Designing a minibinder for a PadR family regulator

The starting design is a 69-residue minibinder that lays two helices against its target, a PadR family transcriptional regulator from Dermacoccaceae. All structures and binding outcomes here come from computation, not measurement.

Target sequence: MPSSHRSETASPSISTAGLGVLGVVSEGRTHGFAVAVLFATDGELGRVWRIPRPVVYREISRLTDAGLVRSVGVETDGPGPDRTLVEATAAGRRRLHRWLDEPVLRPREARSALLLKLALLDRSDRDATALIAAQRDVFTDRLAGLRAAVQSTDPGSFEHTLALWRVSSTQAILDFLTAITER

Starting binder: RTRRERAEEIMQKMKKMKKIAFELLDYLEERYREADDEDAERIDELMYYLFKVLERLEEMQYYFKKYFD

The two are predicted to dock like this:
């Protein structure tokens, strides 16, 4: 079981939510409220993957503690309370770019983390070709294993039906990746 | 105890609830990294519900402060 001791002493990993927040902060100076608006239900990134406001603020705090984001001032001129301005550090941008280049490993992550990576690359006008190629390689390899599972199950069994479903859904992701490459 | 002191105590209790929810989220995130596909799906569902809990706690803090502060 995890404990507060383990959470407090081991802080090497950044959640997908944290990396999404880092992606937005890396686009330019901003504040937590603006980030939260983007990840809200009706926000530009929230339509891809919604992140609740308290999670956004927690992730900004964790990124700051990790030296990936820093405070650079307070915005005082708008309506409402003053807002802490933040920006990504050089370390934060390097960490983000490493993550943006990494393919996701599970097909279920295509709808979440992969689309989030593509959205962030699009927002920053960065080329997604390397990510898409790496992603195709990972899922092509996985598809081979899933097809082998179809061959190893009894065609009359529900296990076979599930294997067919996994093949079909993974193939659909590959078709999507092909379509965005050839457009 | 003054009305203001009681209200602050209640706000601190809600802050503690959010802290506990974040600790649980941290645990689930660690388990997700090592999970097989079946367990990863179950962990994703639990994390989704924790996101809803955190959202509701923020709403509760907002309305409590608005109407009782």
């Amino acid at each position: 079981m995890p404990s507060s001791h383990r959470s407090e002493t081991a802080s090497p990993s950044i959640s997908t939510a944290g990396l999404g927040v880092l992606g937005v902060v890396s686009e330019g100076r901003t504040h937590g409220f603006a980030v939260a608006v983007l990840f809200a239900t009706d926000g530009e990134l929230g339509r891809v993957w919604r992140i609740p406001r308290p999670v956004v603020y927690r992730e900004i705090s964790r990124l700051t503690d990790a030296g990936l984001v820093r405070s650079v001032g307070v915005e005082t001129d708008g309506p409402g309370p003053d807002r802490t301005l933040v920006e990504a550090t050089a370390a934060g941008r390097r960490r983000l770019h490493r993550w943006l280049d990494e393919p996701v490993l599970r097909p279920r992550e295509a709808r979440s983390a992969l689309l989030l990576k593509l959205a962030l690359l699009d927002r920053s006008d960065r080329d997604a070709t390397a990510l898409i190629a790496a992603q195709r390689d990972v899922f092509t390899d996985r598809l081979a294993g899933l097809r082998a599972a179809v061959q190893s199950t009894d065609p009359g069994s529900f296990e076979h039906t599930l294997a067919l479903w996994r093949v079909s859904s993974t193939q659909a992701i590959l078709d999507f990746l092909t379509a965005i490459t050839e457009r | 105890r003054t009305r203001r002191e009681r209200a602050e105590e209640i706000m601190q209790k809600m802050k503690k609830m959010k802290k506990i929810a974040f600790e649980l989220l941290d645990y689930l995130e660690e388990r997700y990294r090592e999970a097989d596909d079946e367990d990863a799906e179950r962990i994703d569902e639990l994390m989704y519900y924790l996101f809803k809990v955190l959202e509701r706690l923020e709403e509760m803090q907002y309305y409590f402060k608005k109407y009782f502060d």

The binder's Phe22 and Phe51 cover a nonpolar target patch formed by Pro52, Pro54 and Val55. Its Asp26, Asp37, Asp44 and Glu55 form salt bridges with target arginines. Each design below makes replacements in the template, the best binder so far, and is compared with it. Residues belong to the binder unless identified as the target's.

What do Arg33Asn and Ala35Trp do? Arg33 grazes target Ser13 and Arg106, while Ala35, in the loop between the helices, hydrogen-bonds to that arginine through its backbone.

Result: Predicted binding is weaker, and no reliable pose emerges. A bulky tryptophan may disturb the loop, though either replacement could be responsible.

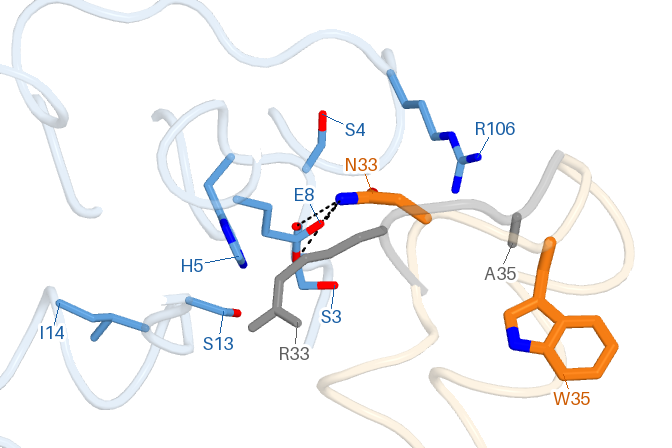
Arg33Asn and Ala35Trp near target Ser13 and Arg106, with old side chains gray, new ones orange and target residues blue. Dashes in these pictures mark polar contacts in a single prediction; the description keeps to bonds found in a majority of the models.

How do Glu29Arg and Leu54Phe fare? Glu29, in the first helix, lies near the like-charged target Glu59. Leu54, in the second, only brushes target Pro54 and Val55.

Result: The modelled interaction gets stronger, and this becomes the template. Arg29 bridges to target Glu59 and rests against target Ser15, despite nearby target Arg58 and Arg62. Phe54 packs against target Pro52, Pro54 and Val55, and Leu25 now reaches that valine too. Both relieved repulsion and fuller nonpolar packing plausibly help.

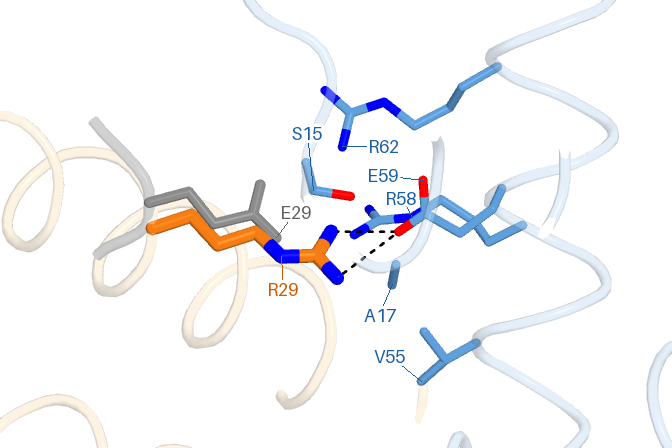
Glu29Arg with target Ser15, Arg58, Glu59 and Arg62.

What follows from Glu34Lys and Glu58Asp? Glu34 has no lasting target contact, while Glu58 pairs with target Arg53 and lies against target Pro54.

Result: Computed binding holds about level, so the template stays. Lys34 also makes no steady contact, and the shorter Asp58 keeps both partners, which probably explains the tolerance.

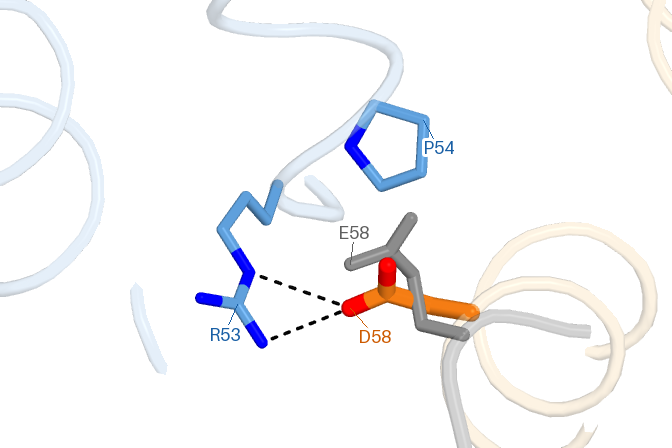
Glu58Asp with target Arg53 and Pro54.

What happens with Arg29Tyr and Asp44Glu? Arg29 engages target Ser15 and Glu59, and Asp44, in the second helix, packs and pairs with target Arg108.

Result: Predicted binding is much weaker, with no trustworthy placement. Tyrosine cannot form a salt bridge, and the longer glutamate may fit poorly, but their effects cannot be separated.

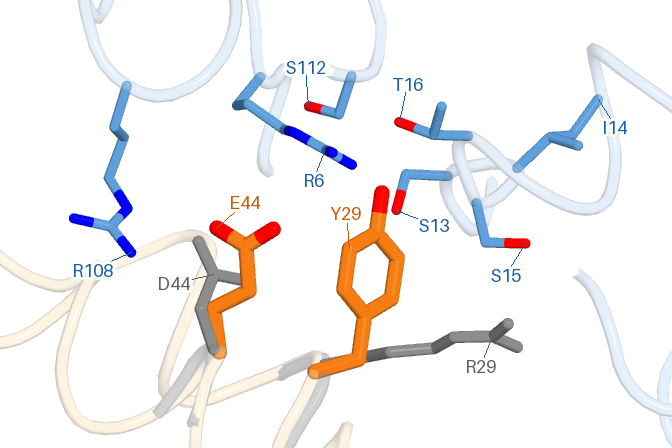
Arg29Tyr and Asp44Glu laid onto the template's pose, with target Ser15 and Arg108.

How about Glu34Phe and Asp36Glu? Glu34 has no regular partner, and the loop's Asp36 barely reaches target Arg106.

Result: Computed binding goes down. Phe34 only skims target Arg106, and Glu36 makes no steady contact. Tyr32 and Arg33 gain backbone hydrogen bonds to that arginine, but Asp37 loses its bridge to it and Ala40 its packing, suggesting an unfavorable shift around the loop.

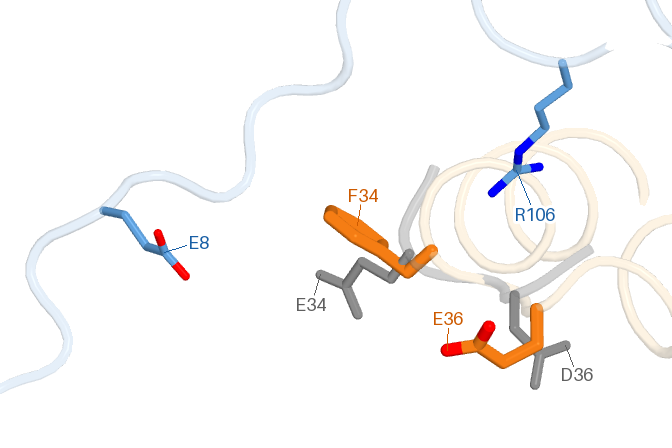
Glu34Phe and Asp36Glu with target Glu8 and Arg106.

What if Arg29Tyr comes with Glu41Asp? Arg29 bridges to target Glu59, and Glu41 leans on target Arg108.

Result: The modelled interaction gets far weaker, and the pose is uncertain. Both designs containing Tyr29 lose heavily, which casts suspicion on it, although it is never tested alone.

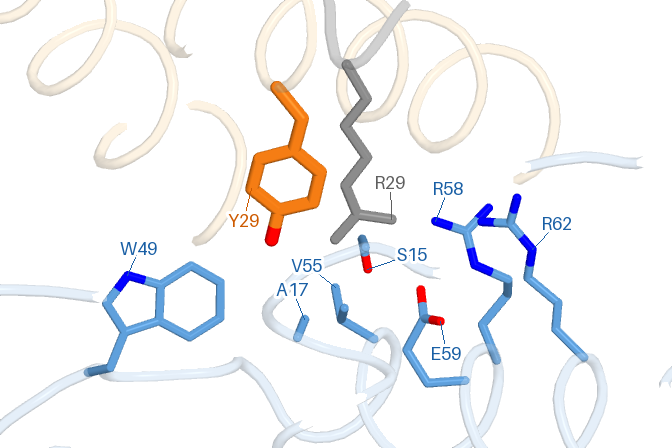
Arg29Tyr with target Ser15, Arg58, Glu59 and Arg62.

Where do Ala35Arg and Glu58Asp lead? Ala35's backbone bonds to target Arg106, while Glu58 meets target Arg53 and Pro54.

Result: Computed binding goes down sharply, leaving no dependable pose. Asp58 is tolerated in an earlier design, so Arg35 is the likelier cause, perhaps by bringing bulk and positive charge beside target Arg106.

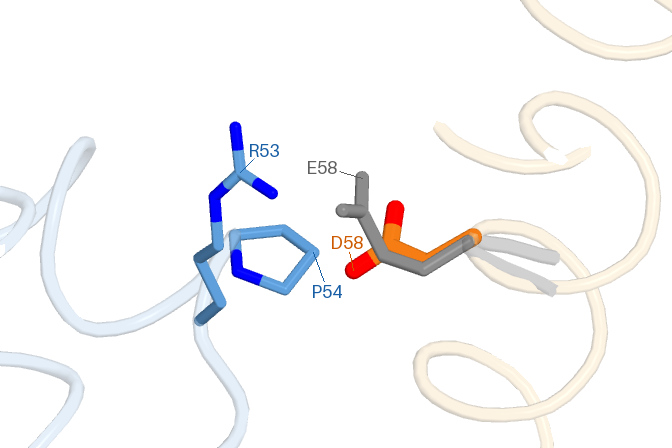
Glu58Asp laid onto the template's pose, with target Arg53 and Pro54.

What comes of Lys18Leu and Asp44Ser? Lys18, in the first helix, lightly touches target Pro54, and Asp44 pairs with target Arg108.

Result: Predicted binding is weaker. Leu18 remains peripheral, while Ser44 has no steady partner and Tyr32 loses its hydrogen bond to target Glu109. The missing salt bridge is the likely cost, since serine is short and uncharged.

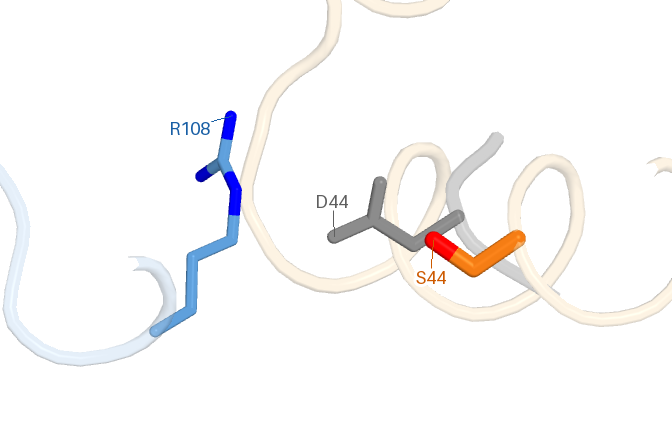
Asp44Ser with target Arg108.

How do Asp44Tyr and Glu58Trp compare with the template? The old acids pair with target Arg108 and Arg53, respectively.

Result: The modelled interaction gets much weaker, and the binder cannot be placed reliably. Large neutral rings remove both charge pairings and may also crowd the interface.

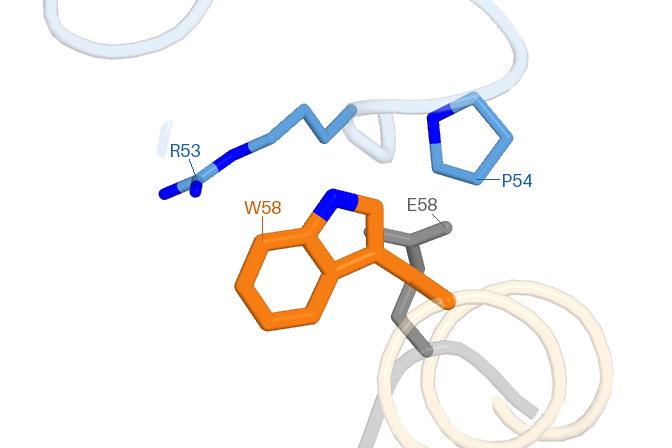
Glu58Trp with target Arg53 and Pro54.

What is the effect of Glu34Val and Asp36Ser? Glu34 lacks a steady contact, and Asp36 just grazes target Arg106.

Result: Predicted binding is essentially unchanged, and neither replacement is kept. Both new residues merely brush target Arg106, so these positions seem to offer little direct grip.

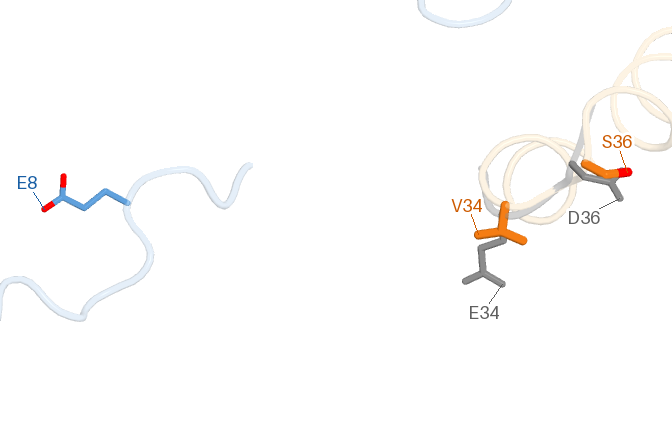
Glu34Val and Asp36Ser with target Glu8.

What do Lys18Trp and Glu55Gln bring? Lys18 skims target Pro54, while Glu55, in the second helix, packs against target Arg50 and Pro52 and forms a salt bridge with the arginine.

Result: Computed binding goes far down, without a credible pose. Glutamine keeps the shape but loses the charge, which may matter, as may tryptophan's bulk.

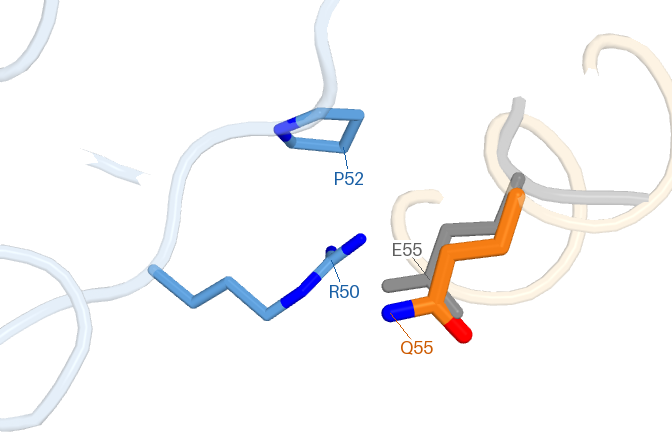
Glu55Gln laid onto the template's pose, with target Arg50 and Pro52.

What about Phe51Tyr and Lys52Asp? Phe51 rests on target Pro52 and Val55. Lys52 makes no steady contact, though it sits near target Arg50 in the starting design.

Result: Predicted binding is stronger, making this the template. Tyr51 packs against target Arg50 and Pro52, Asp52 bridges to that arginine, and Tyr48 gains a backbone hydrogen bond to it. Surrounding the arginine with a ring and another acid probably helps, though the credit is shared.

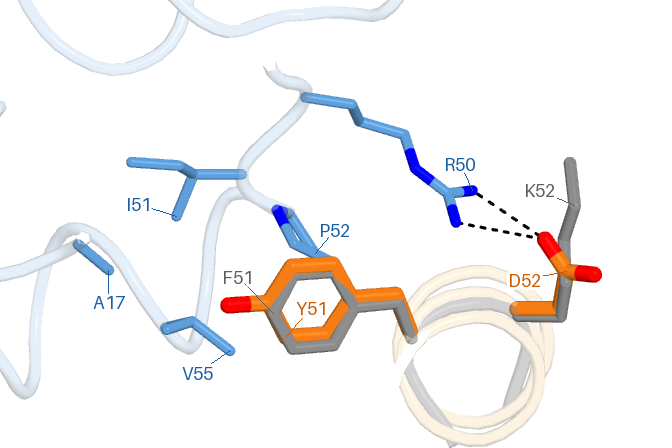
Phe51Tyr and Lys52Asp with target Arg50, Pro52 and Val55.

How do Lys18Leu and Glu58Asp behave together? Lys18 is at the edge of target Pro54, and Glu58 touches that proline while pairing with target Arg53.

Result: Computed binding goes up, and both replacements enter the template. Asp58 keeps its contacts and adds packing against target Arg53. Leu18 still barely meets target Pro54, and Phe54 loses its packing there. These contacts only partly explain the gain; removing a positive charge near an arginine-rich surface may contribute.

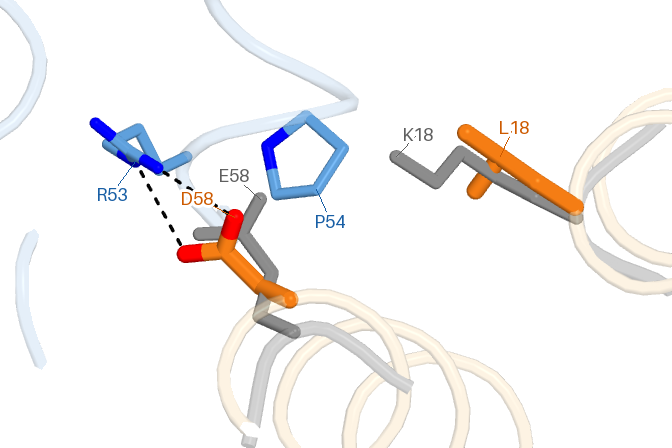
Glu58Asp and Lys18Leu with target Arg53 and Pro54.

What happens with Asp37Glu and Glu55Asp? Asp37, at the start of the second helix, bridges to target Arg106 and Arg142. Glu55 engages target Arg50 and Pro52.

Result: The modelled interaction stays about the same, as does the template. Glu37 loses its bridges, while Asp55 keeps its bridge but not its packing. New packing by Tyr32 on target Arg106 and Phe54 on target Pro54 may compensate.

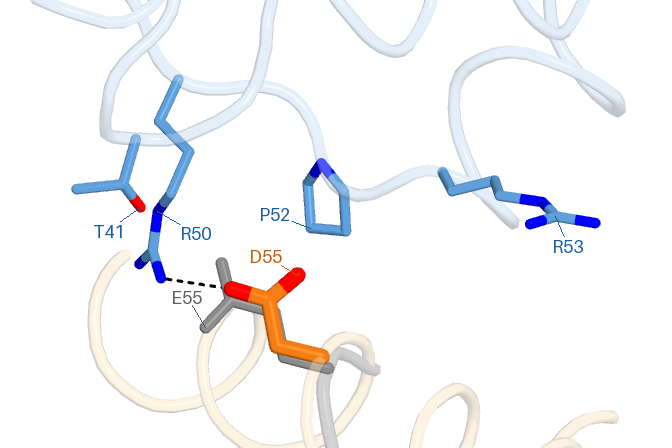
Glu55Asp with target Arg50 and Pro52.

How do Ala40Trp and Glu41Gln turn out? In the second helix, Ala40 sits against target Arg106, and Glu41 now only brushes target Arg108.

Result: Predicted binding is far weaker, and no convincing pose is found. Tryptophan may not fit where alanine does, though the lost negative charge could also count.

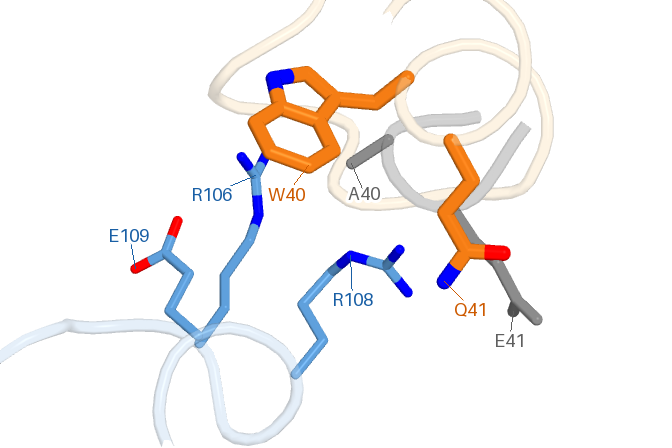
Ala40Trp and Glu41Gln laid onto the template's pose, with target Arg106, Arg108 and Glu109.

What if Asp37Glu accompanies Tyr48Leu? Asp37 pairs with target Arg106 and Arg142, and Tyr48 has a backbone hydrogen bond to target Arg50.

Result: Computed binding shows no clear change, so the template remains. Glu37 switches to target Arg108, while Leu48 only grazes target Arg50. The arginine cluster apparently offers an acid alternative partners.

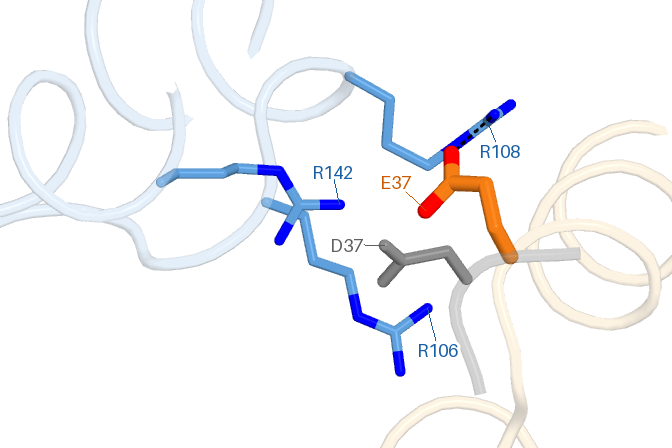
Asp37Glu with target Arg106, Arg108 and Arg142.

And Asp37Glu with Arg33Glu? Asp37 bridges to target Arg106 and Arg142, and Arg33 barely contacts target Pro12.

Result: Predicted binding is comparable, and the template is retained. Both glutamates touch target Arg106 only lightly. Asp37's particular bridges therefore look dispensable, at least while an acid stays there.

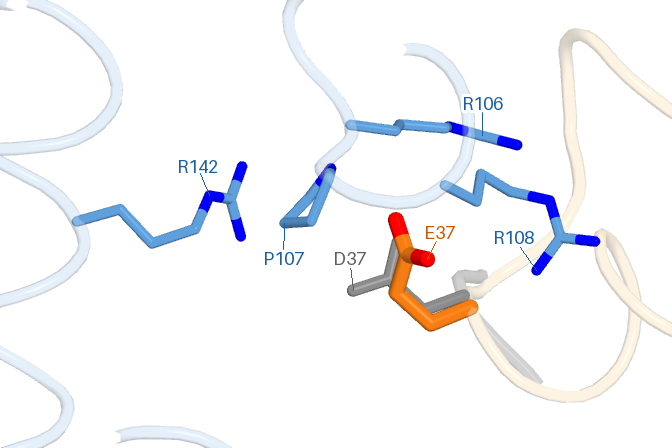
Asp37Glu with target Arg106, Arg108 and Arg142.

What do Asp37Met and Ala40Glu do? Both old residues meet target Arg106, and Asp37 also pairs with target Arg142.

Result: The modelled interaction gets weaker. Glu40 gains a bridge to target Arg106, but Met37 only brushes target Arg142. Hydrogen bonds from Tyr32 to target Glu109 and from Ala35 to target Arg106 disappear, so the new bridge may come at the expense of the surrounding fit.

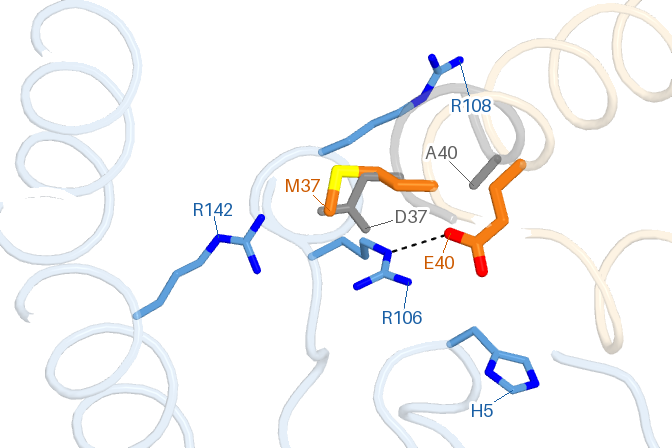
Asp37Met and Ala40Glu with target Arg106, Arg108 and Arg142.

The best design overall carries Lys18Leu, Glu29Arg, Phe51Tyr, Lys52Asp, Leu54Phe and Glu58Asp. Its predicted binding is far stronger than the starting design's, and its interface is modelled with confidence.

Final binder: RTRRERAEEIMQKMKKMLKIAFELLDYLRERYREADDEDAERIDELMYYLYDVFERLDEMQYYFKKYFD

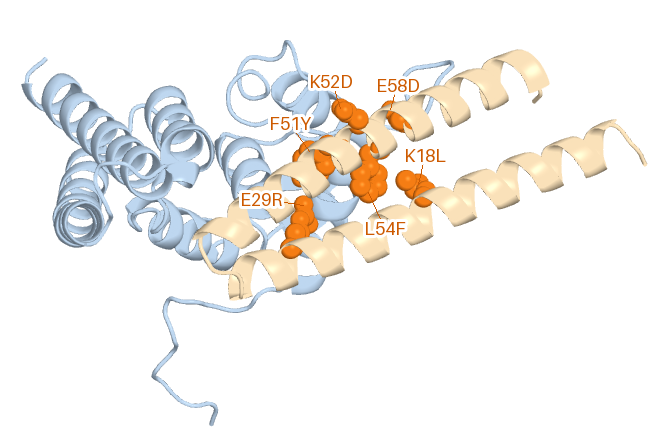
The final complex, with the target pale blue, the binder pale orange and side chains that differ from the start as orange spheres.

For this target, the predictions favor a nonpolar center bordered by acids. Binder Phe22, Leu25, Tyr51 and Phe54 cover the target's Pro52, Pro54 and Val55. Acids at binder positions 26, 37, 44, 52, 55 and 58 meet target arginines, with either aspartate or glutamate tolerated at 37, 55 and 58. Position 29 is the exception, where arginine complements target Glu59, and Tyr32 supplies a hydrogen bond to target Glu109.

The predictions also favor keeping alanine at 35 and 40, beside target Arg106, and aspartate at 44. They lean against tyrosine at 29, bulky rings at 18, 35, 40, 44 or 58, and removing the acids that face arginines. Because replacements come in pairs, each single-position preference remains an inference.